Scientist: The target is a putative bacterial endonuclease.

Target sequence: MFIVYILHSEKLNKYYCGQTQNMEHRLLQHNSGQGNYTSKGMPWVKIIDFKCLDRAEAMSLERKIKKRGIERYLSDK

Starting antibody Fv: VH: EVQLVESGAEVKKPGSSVKVSCKASGGSFRVDTFSWVRQAPGQGLEWMGRILPIFGRTRYAQKFQGRVTITADESTSTAYMELSSLRSEDTAVYYCARRGSSEEDPGGEYWGQGTTVTVSS VL: QSALTQPASVSGSLGQSVTISCTGTSSDIGGGNAVSWYQQHPGKAPNLMIYDTTRASGVSNRFSGSKSGNTASLTISGLQAEDEADYYCSSIDSNLATVFGGGTKLTVL

Backbone model:
Amino acid sequence: MFIVYILHSEKLNKYYCGQTQNMEHRLLQHNSGQGNYTSKGMPWVKIIDFKCLDRAEAMSLERKIKKRGIERYLSDK
Amino acid sequence: EVQLVESGAEVKKPGSSVKVSCKASGGSFRVDTFSWVRQAPGQGLEWMGRILPIFGRTRYAQKFQGRVTITADESTSTAYMELSSLRSEDTAVYYCARRGSSEEDPGGEYWGQGTTVTVSS
Amino acid sequence: QSALTQPASVSGSLGQSVTISCTGTSSDIGGGNAVSWYQQHPGKAPNLMIYDTTRASGVSNRFSGSKSGNTASLTISGLQAEDEADYYCSSIDSNLATVFGGGTKLTVL
Repeated sequence: MFIVYILHSEKLNKYYCGQTQNMEHRLLQHNSGQGNYTSKGMPWVKIIDFKCLDRAEAMSLERKIKKRGIERYLSDK
Repeated sequence: EVQLVESGAEVKKPGSSVKVSCKASGGSFRVDTFSWVRQAPGQGLEWMGRILPIFGRTRYAQKFQGRVTITADESTSTAYMELSSLRSEDTAVYYCARRGSSEEDPGGEYWGQGTTVTVSS
Repeated sequence: QSALTQPASVSGSLGQSVTISCTGTSSDIGGGNAVSWYQQHPGKAPNLMIYDTTRASGVSNRFSGSKSGNTASLTISGLQAEDEADYYCSSIDSNLATVFGGGTKLTVL
């Protein structure tokens, strides 16, 4: 199972999008300072995730979110 | 044209509650942070709490924990702050403030005009 | 109530520069926390001037923010009469609470 996720940092008021096969482990990594970008915004909180059937679906969804812009993607029209 | 319009001034008796509304227009309501900040006459700014409307994520200042409730209604793009068990010391102007998270405007922040709440017997 | 320390007042003459300090601890400034600066004229809502070290949109380049250790500073160069206002610093601390300084009244002489 592949997971596309969006995190929020209250400290930075910023969103981050990524993918993983283990959401709990990945969130812990972001919140232990192991991410280059995300280390400055700890703690990060998961806003939403999307469970994908395979890697191709996850890559396609992550690309779509990042191309549109995370905030714009999350906004309801 | 991001705007925040707060509800009108209120006069309350000690022991009652007040609920202030903050109507947002423009922008992306559900992904912005909304904070409530008050200012007593002649005093500085005092943070009360914030909400991220997506999934109703809240954080409250310790001083107000148990007396304040901050909510958001996405259908009307309105944030609310309710303060209960009012005392004369709660007399203040209550501001809502909206912070966007866009990397294109990292300092994008907007404030309502303020709501005067007077608590007197 | 205020976790951040600001001088109660500062003054400067037209055209000069002033610096307003904001001192906290490792939990609210010294930990790399973003520090915001607000200007408030009498009877008005606060207006964001600086977020971390970046000026808010539409804010004059006469305003600049800096941070070192547990102290943040707002510098206003080329003082003008309309700069006379109250100034507040703010950050989000290690408990994710917003904290404000006590405020500084700037008088332009």

Colleague: All the structures and binding effects here are computed predictions, not measurements.

Scientist: Numbering each chain sequentially, what does VH R50I do?

Colleague: It scores below the starting design, which remains the current lead. VH Arg50 in CDR-H2 forms a salt bridge with target Glu10, and a short, uncharged isoleucine cannot. That loss is the likely cause, although the mutant has no reliable bound structure to inspect.

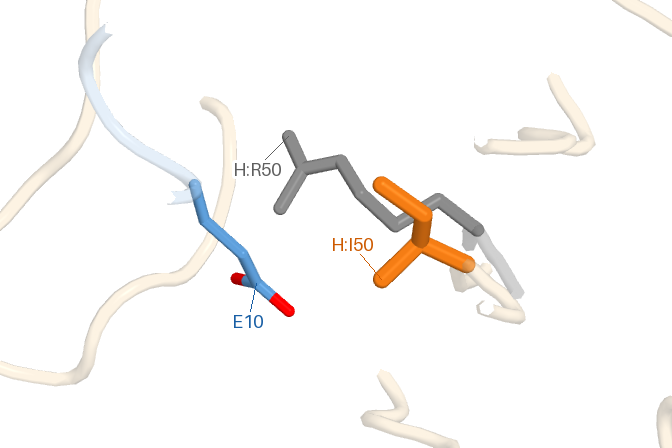
VH R50I beside target Glu10, with the old side chain gray, the new one orange and the target residue blue. These views use one predicted model apiece and draw its polar contacts as dashes; some don't hold up in repeat predictions, and the text doesn't count them.

Scientist: And VL I92W, in CDR-L3?

Colleague: This mutant ranks worse and is dropped. VL Ile92 only grazes target Glu10 and Lys11. With tryptophan, the antibody's placement becomes uncertain. The bulky ring may not fit there, but that is an inference.

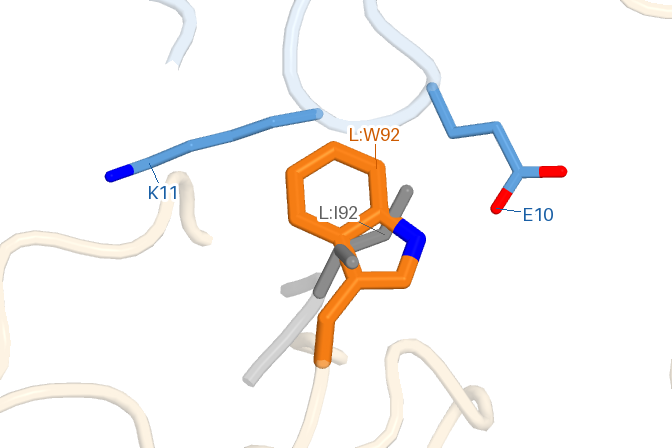
VL I92W with target Glu10 and Lys11.

Scientist: What about VH R57Y, in CDR-H2?

Colleague: The modelled interaction gets stronger, making this the current lead. VH Arg57 brushes target Val45 and Lys46, whereas tyrosine lightly touches target His8. Nearby, VH Ile54 gains a contact with target Leu74, so the benefit may come indirectly, through better hydrophobic packing of the loop.

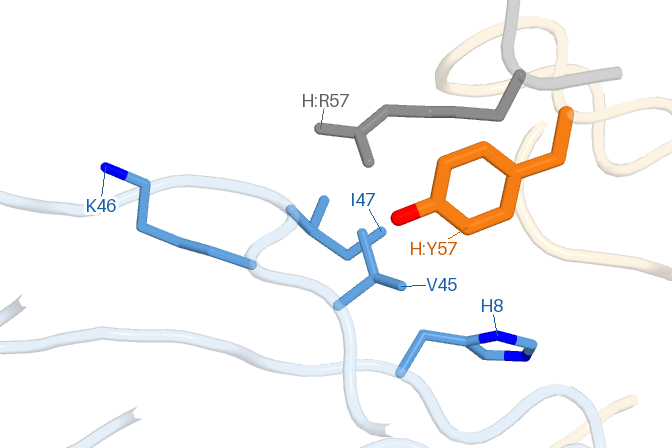
VH R57Y with target His8, Val45, Lys46 and Ile47.

Scientist: How does VH Y57V compare?

Colleague: It ranks worse, so tyrosine stays. Valine gives up the light touch on target His8 and finds no lasting contact of its own, perhaps because it is too short to reach.

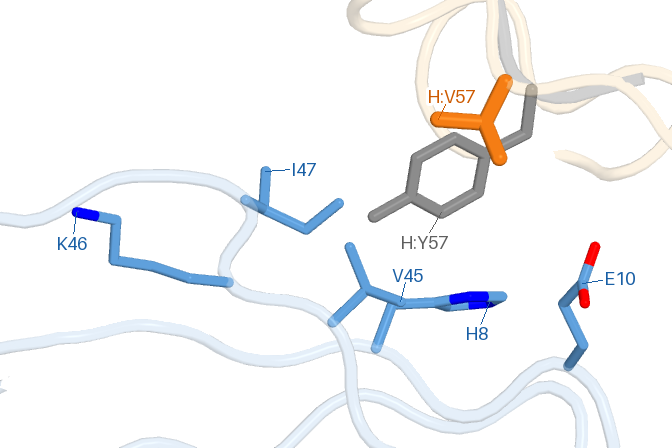
VH Y57V with target His8, Glu10, Val45, Lys46 and Ile47.

Scientist: And VH Y57F?

Colleague: Phenylalanine scores below tyrosine and is not kept. Lacking the hydroxyl, the ring rests against target Ile47 instead of grazing His8. That hydrophobic pairing looks reasonable, so the contacts don't readily explain the drop.

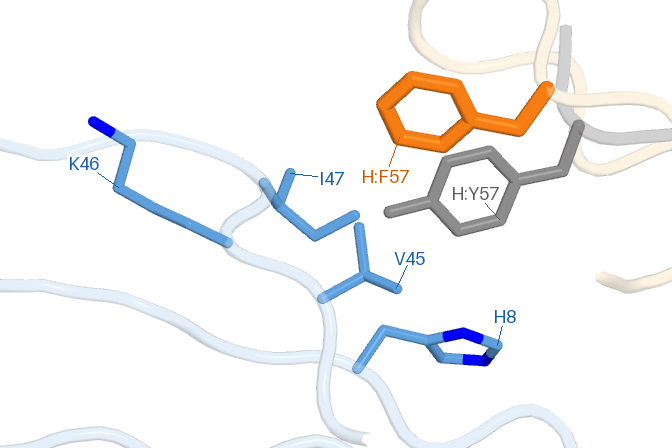
VH Y57F with target His8, Val45, Lys46 and Ile47.

Scientist: What happens with VH G100E, in CDR-H3?

Colleague: It is expected to be a stronger binder and becomes the current lead. Like the glycine, glutamate only skims target Asn13. The new hydrogen bonds lie elsewhere: VH Arg30 to the backbone of target Lys77, VH Ser101 to the backbone of target Asn13, and the VH Ser102 backbone to target Lys14. Replacing a flexible glycine may settle the loop into a shape that suits this strand of the target.

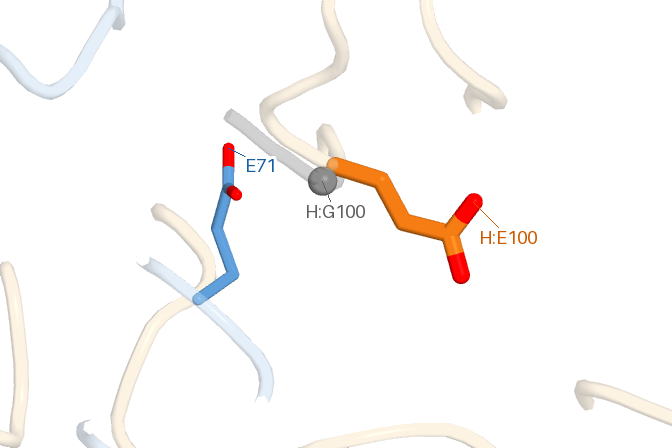
VH G100E with target Glu71.

Scientist: How about VH T33Q + VH R99Y?

Colleague: The pair ranks better, and both are carried forward. In CDR-H1, VH Thr33 hydrogen-bonds to target Asn13. The longer glutamine lies against target His8 and Asn13 and reaches the Glu10 backbone with a hydrogen bond. In CDR-H3, VH position 99 bonds to target Asn13 through its backbone with either side chain. Meanwhile, VH Arg30 loses its contact with target Ser75 and its bond to Lys77. Glutamine's reach could explain the gain, but neither mutation appears alone, so neither can take the credit.

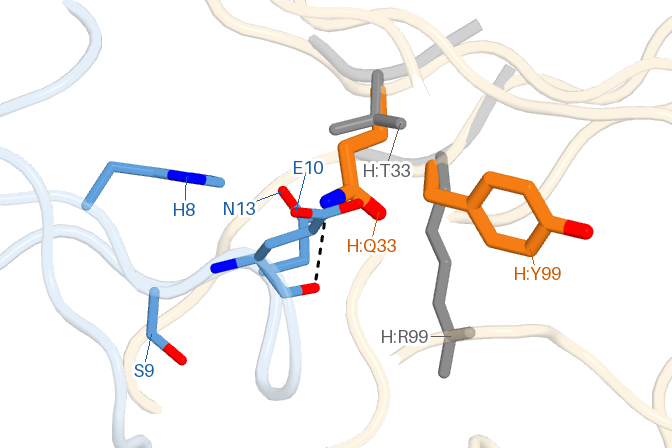
VH T33Q + VH R99Y with target His8, Ser9, Glu10 and Asn13.

Scientist: What does VH Y99R + VH E103D give?

Colleague: The modelled interaction gets weaker, so the current lead stands. The backbone bond from VH position 99 to target Asn13 survives. Further along CDR-H3, the VH Glu103 backbone bonds to target Lys14, while aspartate loses that bond and brings its negative charge close to target Glu71. VH Gln33 also loses its packing against target His8. Charge repulsion is a plausible cause, though removing the tyrosine may contribute.

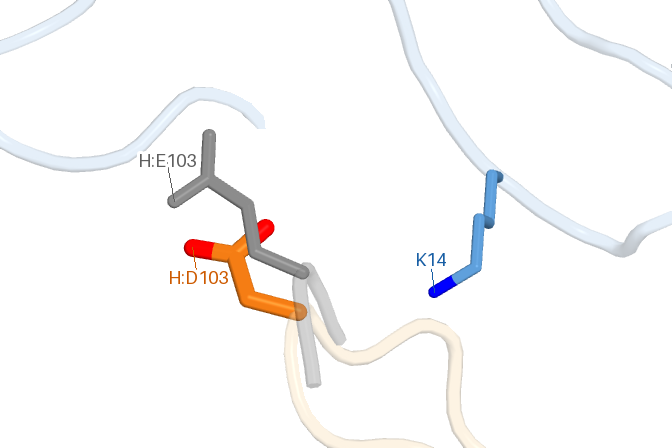
VH E103D with target Lys14.

Scientist: And VH F55S + VH Y57R, both in CDR-H2?

Colleague: This mutant scores above the current lead and replaces it. VH Phe55 covers target Val45 and Ile47, whereas serine just reaches Ile47. VH Tyr57, by now only grazing target Glu10, gives way to an arginine that lies against Val45. Since arginine ranks worse than tyrosine in the earlier comparison, the preference at 57 may depend on its neighbours. Perhaps the small serine makes room for arginine's long chain, but the two effects aren't separated.

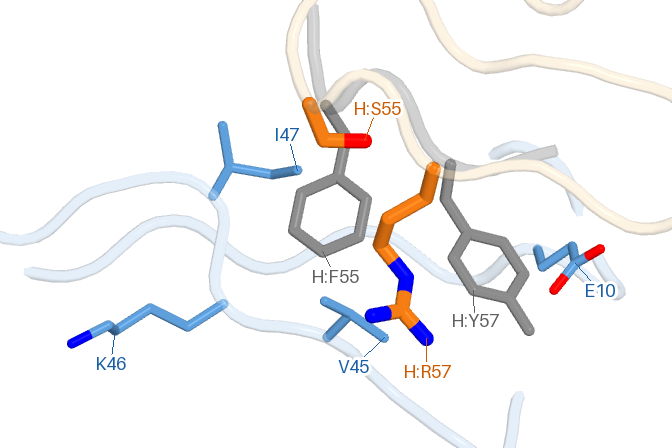
VH F55S + VH Y57R with target Glu10, Val45, Lys46 and Ile47.

Scientist: What about VH V31W + VH R59Y?

Colleague: It ranks far worse and is set aside. VH Val31 in CDR-H1 nestles among target Tyr15, Glu71 and Leu74, with its backbone hydrogen-bonded to Tyr15. VH Arg59 in CDR-H2 lies along target Glu10 and forms a salt bridge with it. No dependable complex emerges for the mutant. Tryptophan may overfill the valine's site, and tyrosine lacks the charge for the bridge, so either or both could be responsible.

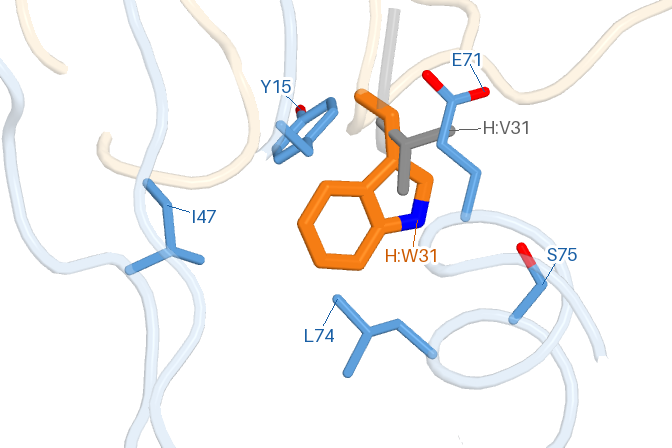
VH V31W with target Tyr15, Ile47, Glu71, Leu74 and Ser75.

Scientist: How does VH I54V + VH S102W fare?

Colleague: It is expected to be a much weaker binder, and neither mutation is kept. VH Ile54 spans target Ile47 and Leu74, but valine, one carbon smaller, retains only Ile47. Tryptophan at VH 102 loses serine's backbone bond to target Lys14 and merely brushes Lys14 and Glu71. The salt bridge from VH Asp105 to target Lys14 also goes, although VH Arg30 regains contact with target Ser75. Thinner hydrophobic packing and a disturbed CDR-H3 may both matter.

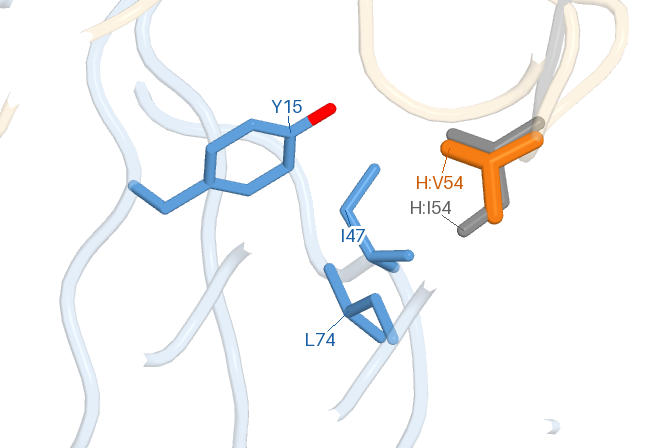
VH I54V with target Tyr15, Ile47 and Leu74.

Scientist: And VH R30D + VL L96R?

Colleague: That scores far below the current lead, which stays. VH Arg30 in CDR-H1 hydrogen-bonds to the backbone of target Leu74, while aspartate has no persistent partner. VL Leu96 in CDR-L3 sits against target Glu10, Lys11 and Pro43. Arginine there keeps Glu10 and Pro43 and adds a salt bridge to Glu10, but loses Lys11, and the antibody shifts on the target. The new bridge apparently cannot offset the other changes, though each mutation's share is unclear.

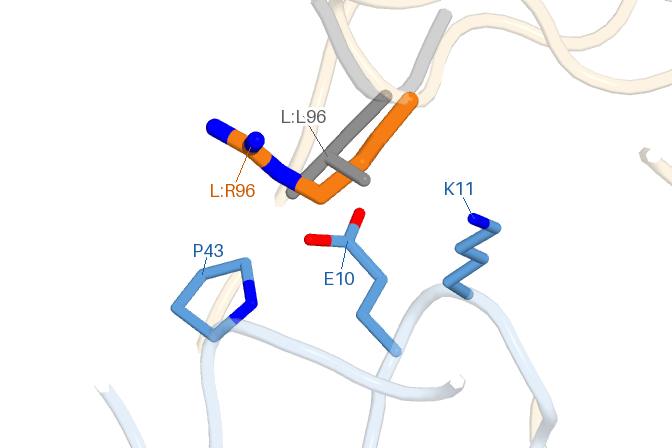
VL L96R with target Glu10, Lys11 and Pro43.

Scientist: What does VH S101K do in CDR-H3?

Colleague: The modelled interaction gets weaker, so serine is retained. VH Ser101 fits against target Asn13, Tyr15 and Glu71, hydrogen-bonding to Glu71 and the Asn13 backbone. Lysine keeps only the packing against Asn13 and forms no salt bridge with Glu71. The backbones of VH Ser102 and Glu103 lose their bonds to target Lys14, as does VH Gln33 to the target Glu10 backbone. The site seems too tight for a long side chain, even one of complementary charge.

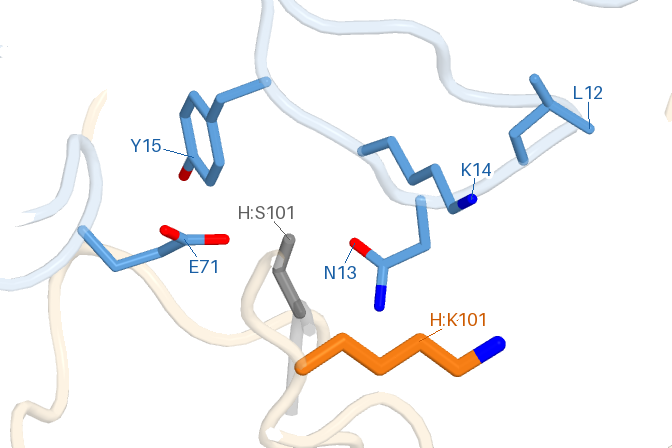
VH S101K with target Leu12, Asn13, Lys14, Tyr15 and Glu71.

Scientist: How about VL I92L?

Colleague: It ranks about the same, leaving the current lead in place. Isoleucine lightly touches target Glu10 and Lys11, and leucine sits more firmly against Lys11, with no evident benefit.

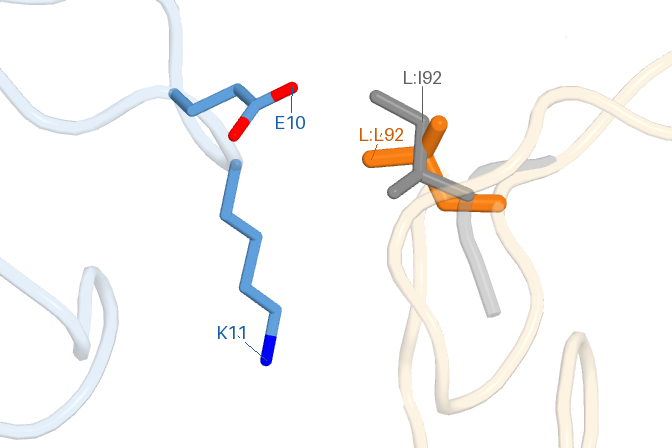
VL I92L with target Glu10 and Lys11.

Scientist: And VL I92T?

Colleague: The modelled interaction is essentially unchanged, and isoleucine stays. The smaller, polar threonine loses even the faint contacts with target Glu10 and Lys11. This position seems to contribute little, tolerating modest side chains, although tryptophan scores below isoleucine in the starting design.

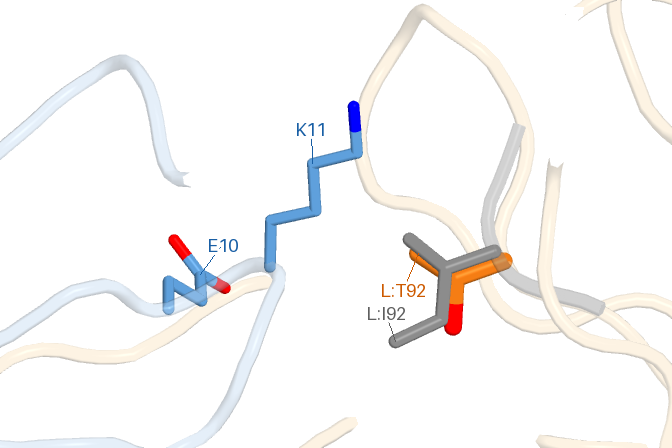
VL I92T with target Glu10 and Lys11.

Scientist: Which design comes out best overall?

Colleague: The one carrying VH T33Q + VH F55S + VH R99Y + VH G100E, with arginine restored at VH 57 and VL unchanged. It ranks far better than the start, and its interface is predicted with confidence.

Its sequence: VH: EVQLVESGAEVKKPGSSVKVSCKASGGSFRVDQFSWVRQAPGQGLEWMGRILPISGRTRYAQKFQGRVTITADESTSTAYMELSSLRSEDTAVYYCARYESSEEDPGGEYWGQGTTVTVSS VL: QSALTQPASVSGSLGQSVTISCTGTSSDIGGGNAVSWYQQHPGKAPNLMIYDTTRASGVSNRFSGSKSGNTASLTISGLQAEDEADYYCSSIDSNLATVFGGGTKLTVL

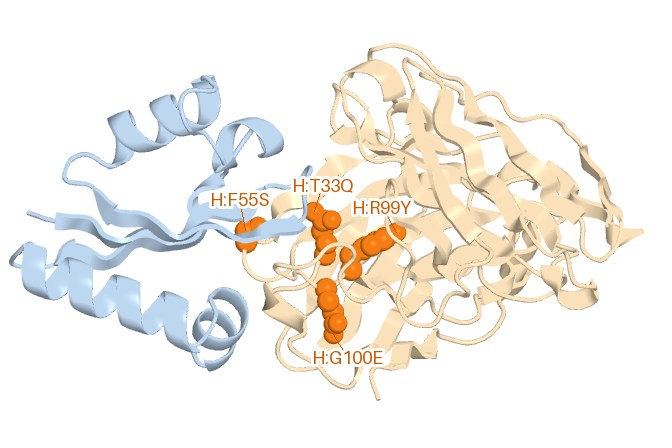
The final complex, with the target pale blue, the antibody pale orange and the side chains that differ from the start as orange spheres.

Scientist: So what does this target want from a binder?

Colleague: The predictions favor complementary charges, with VH Arg50 and Arg59 at target Glu10 and VH Asp105 at target Lys14. They also favor aliphatic packing: VH Val31 against target Tyr15 and Leu74, VH Leu52 against His8, VH Ile54 across Ile47 and Leu74, and VL Leu96 against Lys11 and Pro43.

Hydrogen bonds complete the modelled interface. A small, polar VH Ser101 engages target Asn13 and Glu71, while the surrounding CDR-H3 backbone holds Asn13 and Lys14, with glutamate preferred over glycine at VH 100. VH Ser28 and Arg30 bond to the target helix at Ser75 and Leu74, respectively. VH Gln33 with Tyr99, and VH Ser55 with Arg57, are supported only as pairs.

The predictions argue against losing the charge at VH 50, a long side chain at VH 101 and a bulky ring at VL 92. More tentatively, because the evidence comes from paired mutations, they disfavor tryptophan at VH 31 or 102, trimming VH Ile54, replacing VH Arg30 or Arg59, and pressing a negative charge against target Glu71.